User: The chemical problem here is a surface that combines many arginines with aromatic rings and a greasy patch. A binder has to answer the positive charge and still bury something nonpolar. The target is purine nucleoside phosphorylase from Alphaproteobacteria, possibly one domain of it, and the binder is a nanobody.
Target sequence: MAEPSGEPPRWTSDALGDVPHGFFGSRGGVSSGAVEGLNCGFGANDDPLAVTENRRRVVEAVLPGAPLVGPYQVHSPTAVLVEQAWPDDARPEADAVVTDRPGILLGILTADCTPVLLADREAGVVAAAHAGWRGAHGGVLESTLAAMERLGARPSRIVAAIGPTIAQPSYEVADDFRTEFTASDDRFFLEGRAGHWQFDLPGYVAARLKAGGIGRIDDLGIDTYVQEERCYSYRRATHRREPTYGRQLSVIGLP
Starting nanobody, the first parent: QVQLQESGGGLVQPGGSLRLSCAASGDINAFDNLGWYRQSPGKQRELVATIDHDGSTYHVYSVKGRFTISRENAKNAWYLQMNSLKPEDTGVYYCHADNPWVPASWGQGTQVTVSS
What does this parent do at the site?

Reply: Everything here, structures and outcomes alike, is computed; nothing has been measured. Numbering simply runs along each chain, not by an antibody scheme. In the model, the binder's W101, in CDR3, fills the greasy patch around the target's L68, I108, L109 and L249. Binder acids face target arginines: D32 and D98 pair with R247, and D54 pairs with R134.

User: Take D32 in CDR1. What does mutation D32G do?

Reply: The design is inferior by the score, so the parent stays. D32 hydrogen-bonds to the target's H75 and forms a salt bridge with its R247. G32 keeps only a marginal contact with H75. The likely reason is that glycine has no side chain, so it can't offer a charge to the arginine.

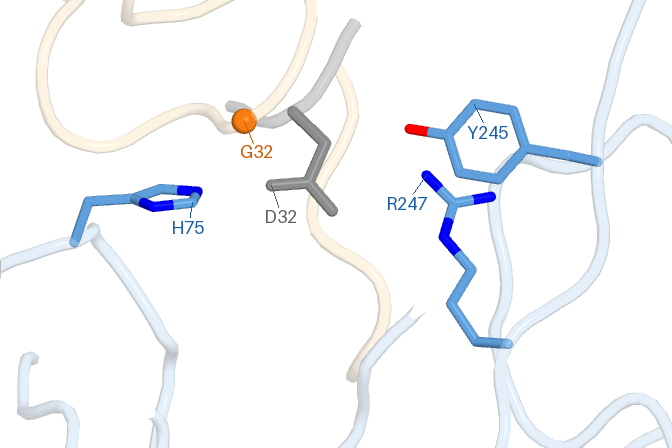
D32G in close-up, with the old side chain in gray, the new residue in orange and target residues H75, Y245 and R247 in blue. Here and below, any dashes link polar atoms that lie close in one sampled model; the text follows the consensus of the predictions, so the two can differ.

User: Now two CDR2 mutations together, H53N+Y58N. How does that design compare?

Reply: By the score it is superior, and it becomes the new parent. H53 rests against the target's H75, whereas N53 hydrogen-bonds to R134 through both backbone and side chain. Y58 lies against R241, E242 and P243 and bonds to the backbone of R241; N58 touches only T238. Nearby, the binder's N29 also gains a hydrogen bond to R134. The new polar contacts with R134 probably help, but the two mutations came together, so neither can be credited alone.

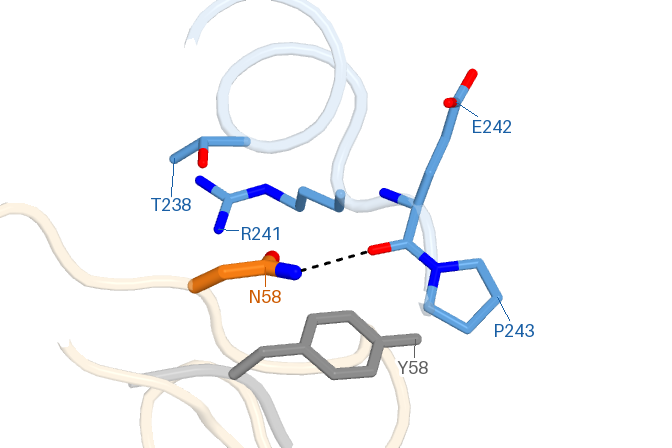
Y58N in close-up, with target residues T238, R241, E242 and P243.

User: With that as the parent, what about D32H+S56Y, one mutation in CDR1 and one in CDR2?

Reply: This design is inferior by the score and is dropped. H32 packs against the target's H75 and Y234 but no longer has the salt bridge to R247. S56 hydrogen-bonds to R235; Y56 instead lies against R235, T238 and H239 and bonds to H239. So contact is gained at 56 while an ionic pair is lost at 32. Losing the acid is a plausible cause, as with D32G, though the share of S56Y is unknown.

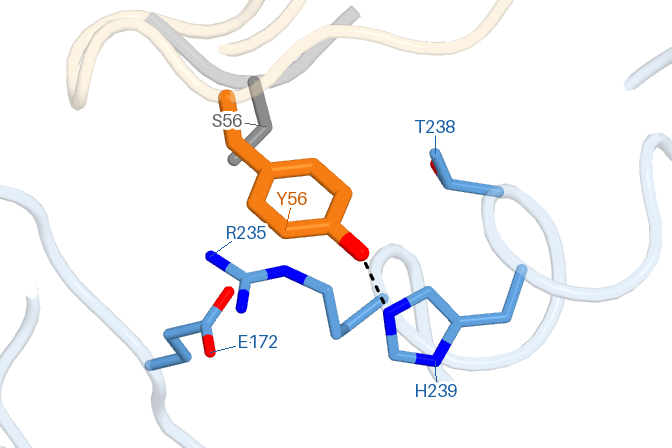
S56Y in close-up, with target residues E172, R235, T238 and H239.

User: Back to the same parent, then. What happens with I51L+N53A in CDR2?

Reply: The result is inferior by the score, and the parent stands. I51 only grazes the target's Y234, and L51 has no lasting contact. The bigger change is at 53: the asparagine's hydrogen bonds to R134 disappear, leaving A53 with a slight touch. Alanine's side chain can't hydrogen-bond, which probably matters here, though I51L was not tested separately.

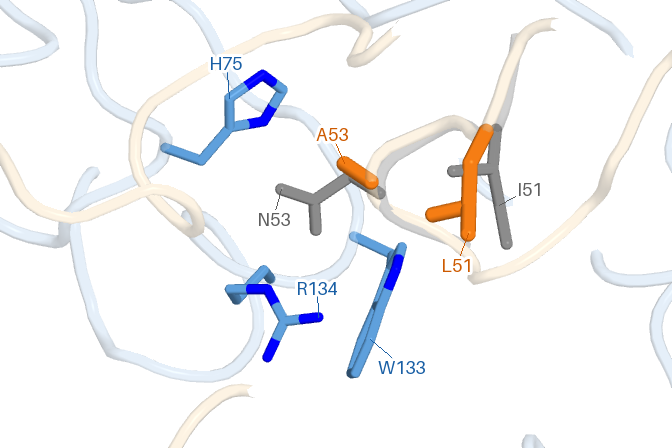
I51L+N53A in close-up, with target residues H75, W133 and R134.

User: F31 is in CDR1, near the target's Y72 and H75. What if it becomes isoleucine, F31I?

Reply: F31I is far inferior by the score, so it isn't carried forward. The contacts don't explain a drop of that size. F31 only brushes Y72 and H75, and I31 reaches neither steadily. The neighboring N29 also loses its hydrogen bond to the target's R134. Isoleucine is nonpolar too but lacks an aromatic ring, so the ring may matter in a way the contacts don't show.

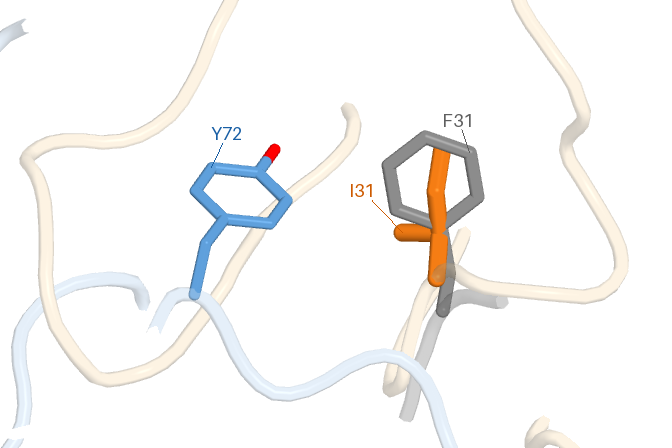
F31I in close-up, with target residue Y72.

User: Still in CDR1, try A30D+N33K on the parent. What then?

Reply: A far inferior design by the score, and the parent is kept. In the parent, A30 packs against the target's V74 and N33 hydrogen-bonds to Y245. For the double mutant the prediction doesn't settle on a trustworthy binding pose, so its new contacts can't be read. One possible reason is that K33 brings positive charge to a site already rich in arginine. Which mutation does the damage remains open.

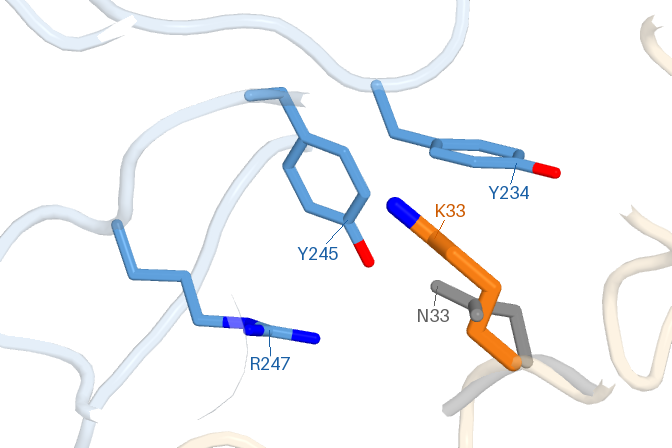
N33K laid onto the earlier design's pose, with target residues Y234, Y245 and R247.

User: N29 touches the target's R134 from CDR1. What does N29G do?

Reply: By the score, N29G is inferior, and the parent is unchanged. N29 packs against R134 and hydrogen-bonds to it. G29 loses that bond and only skims V74, H75 and R134. Presumably the missing polar side chain is the cost, since glycine has nothing to replace it with.

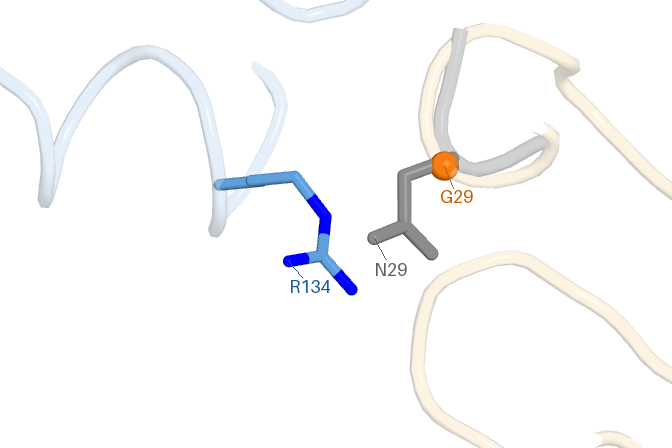
N29G in close-up, with target residue R134.

User: Moving to CDR3: P100 sits beside W101. How does P100A fare?

Reply: It is superior by the score and becomes the parent. The backbone hydrogen bond between residue 100 and the target's F42 survives, as does packing on L109 and R247; only the contact with Q73 goes. Around it, the backbone of N99 gains a hydrogen bond to R247, and V102 gains a backbone pairing with G43. Alanine is less rigid than proline, which may let the loop settle more closely.

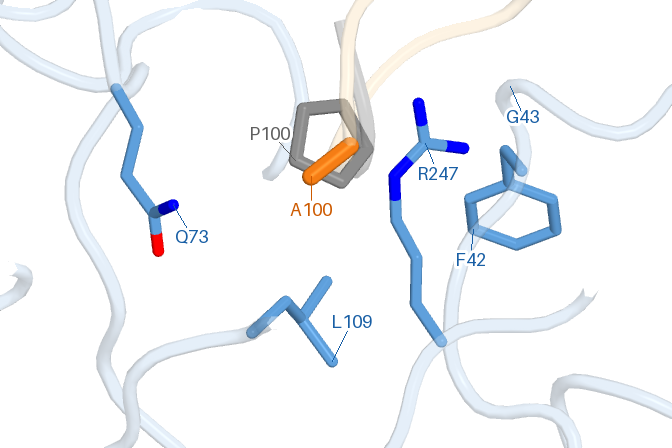
P100A in close-up, with target residues F42, G43, Q73, L109 and R247.

User: On this new parent, position 58 in CDR2 is asparagine. What does N58E bring?

Reply: Another design superior by the score, and it takes over as the parent. N58 touches only the target's T238. E58 packs on T238 and H239 and forms a salt bridge with R241, while the binder's Y61 gains a hydrogen bond to that same arginine. The natural inference is that a negative side chain suits a position facing R241.

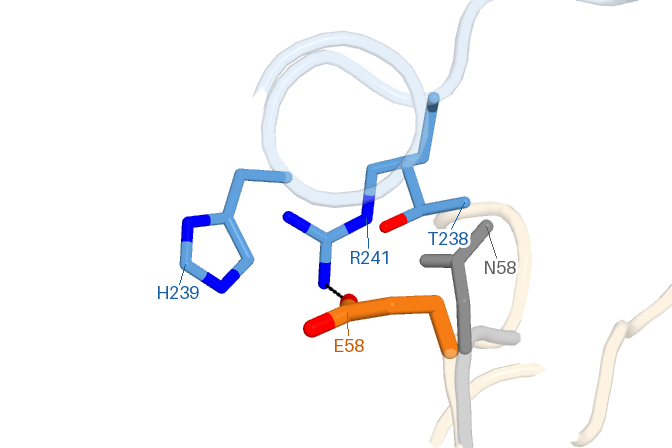
N58E in close-up, with target residues T238, H239 and R241.

User: Return to position 31 with a larger aromatic, F31W. Does the outcome change?

Reply: Hardly: the design is level with the parent by the score, so the parent stays. Both F31 and W31 only graze the target's H75. Elsewhere, N99 loses a hydrogen bond to Y72 and W101 loses its contact with L249, with no visible penalty. Taken with F31I, this suggests that an aromatic ring is tolerated here where isoleucine isn't, though the contacts still don't say why.

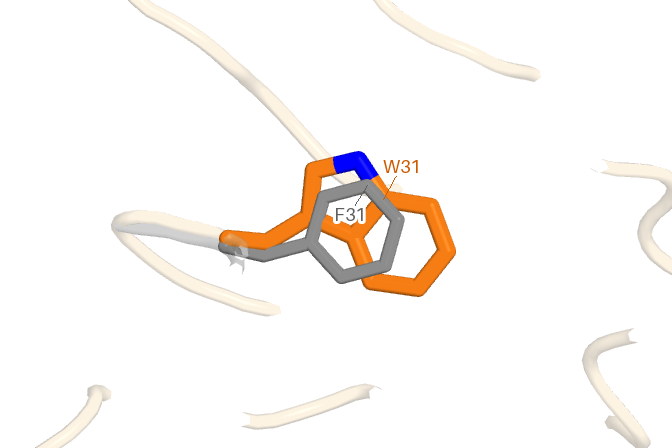
F31W in close-up, where no target residue is near enough to be drawn.

User: What about keeping an acid at 32 while enlarging 56, as D32E+S56Y?

Reply: That is inferior by the score, and the parent holds. E32 retains the salt bridge with the target's R247 but loses the hydrogen bond to H75. Y56 again packs on R235, T238 and H239 and bonds to H239, in place of the serine's bond to R235. So charge at 32 isn't enough to rescue this pair. Either the longer acid or the bulky tyrosine could be at fault.

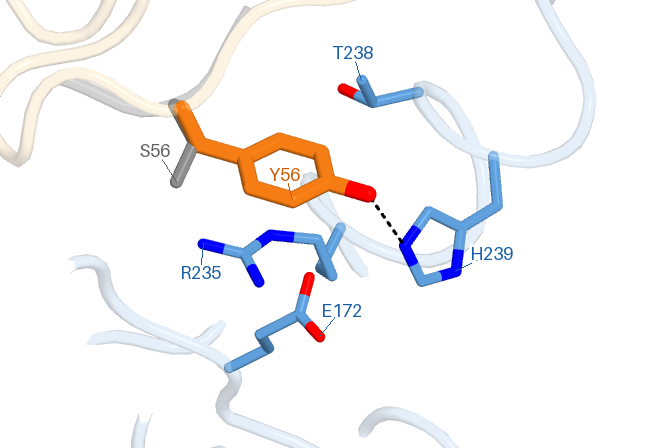
S56Y in close-up, here alongside D32E, with target residues E172, R235, T238 and H239.

User: Next, N53S+D98Y, which touches CDR2 and CDR3 together?

Reply: The score puts it far inferior, so it goes no further. N53 hydrogen-bonds to the target's W133 and R134; S53 barely reaches them. D98 has a salt bridge with R247 and a hydrogen bond to Y245. Y98 makes broad contact with G43, A44, Y245 and R247, and still hydrogen-bonds, but carries no charge. Losing the ionic pair is a reasonable suspect, yet the two mutations can't be separated.

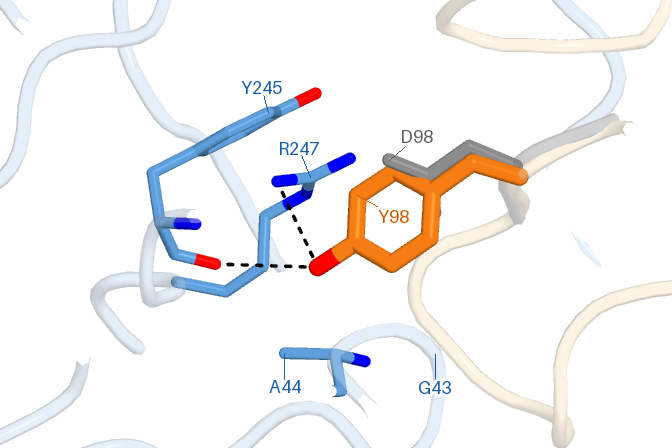
D98Y in close-up, with target residues G43, A44, Y245 and R247.

User: And D52M+H59W, both in CDR2?

Reply: Inferior by the score; the parent remains. D52 packs on the target's Y234 and pairs with R235, while M52 keeps the packing and loses the salt bridge. H59 hydrogen-bonds to R241 through its backbone, and W59 has no steady contact. The E58 salt bridge with R241 disappears as well. Giving up negative charge near arginines probably hurts, but how much each mutation contributes is unclear.

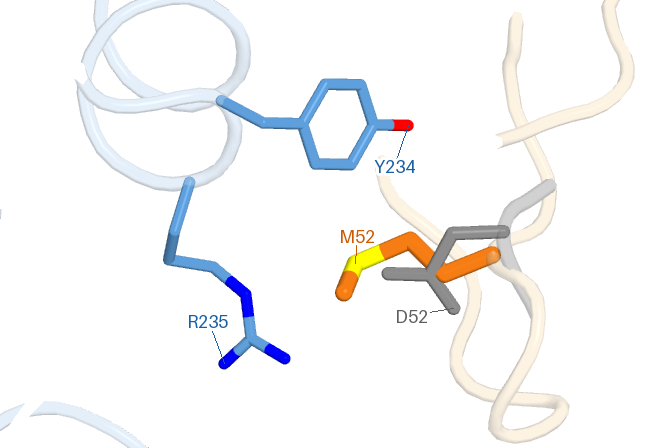
D52M in close-up, with target residues Y234 and R235.

User: Position 98 once more, this time keeping the charge: D98E?

Reply: It is on a par with the parent by the score, so the parent isn't replaced. E98 keeps the salt bridge with the target's R247 and packs on G43, but gives up the hydrogen bond to Y245. N99 also loses its bond to Y72, while A100 gains a backbone pairing with G43. The shared negative charge may be why the two acids come out even.

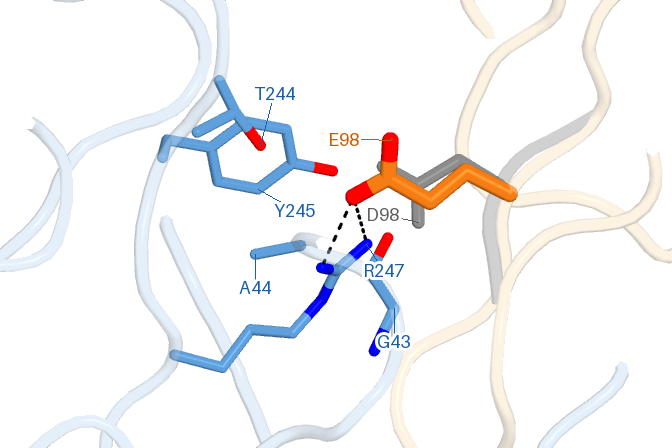
D98E in close-up, with target residues G43, A44, T244, Y245 and R247.

User: Which design is best overall, and how does it differ from the start?

Reply: The best is the parent that came from N58E. It carries H53N, Y58E (reached by way of asparagine) and P100A, and is far superior to the start by the score. Its interface is predicted with confidence, though whether it really binds is unknown.
Final nanobody: QVQLQESGGGLVQPGGSLRLSCAASGDINAFDNLGWYRQSPGKQRELVATIDNDGSTEHVYSVKGRFTISRENAKNAWYLQMNSLKPEDTGVYYCHADNAWVPASWGQGTQVTVSS

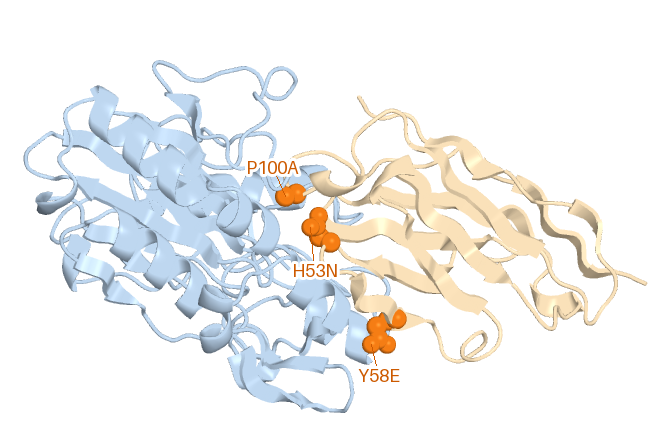
The whole final complex, with the target in pale blue, the binder in pale orange and the side chains that differ from the start as orange spheres.

User: So what does this target want from a binder?

Reply: The predictions favor negative side chains facing its arginines. At 58, glutamate opposite R241 is the clearest case, since that mutation was tested alone. At 32, aspartate is favored over glycine; histidine and glutamate also did worse, but only alongside S56Y, which is itself unproven. At 98, either acid serves, and tyrosine is suspect. D52 is best kept for R235, with the doubt that M52 came with H59W.

R134 calls for polar side chains that can hydrogen-bond. Asparagine at 29 beats glycine, and asparagine at 53 looks better than alanine or serine, though those two were tested in company. At 31, keep an aromatic and avoid isoleucine. At 100, alanine is preferred to proline. W101 fills the greasy patch in the model and was never varied, so its importance is inferred from contacts alone.

Be wary of adding positive charge near these arginines, as N33K did alongside A30D. Extra contact is no guarantee either: both designs with Y56 gained packing there and still came out behind.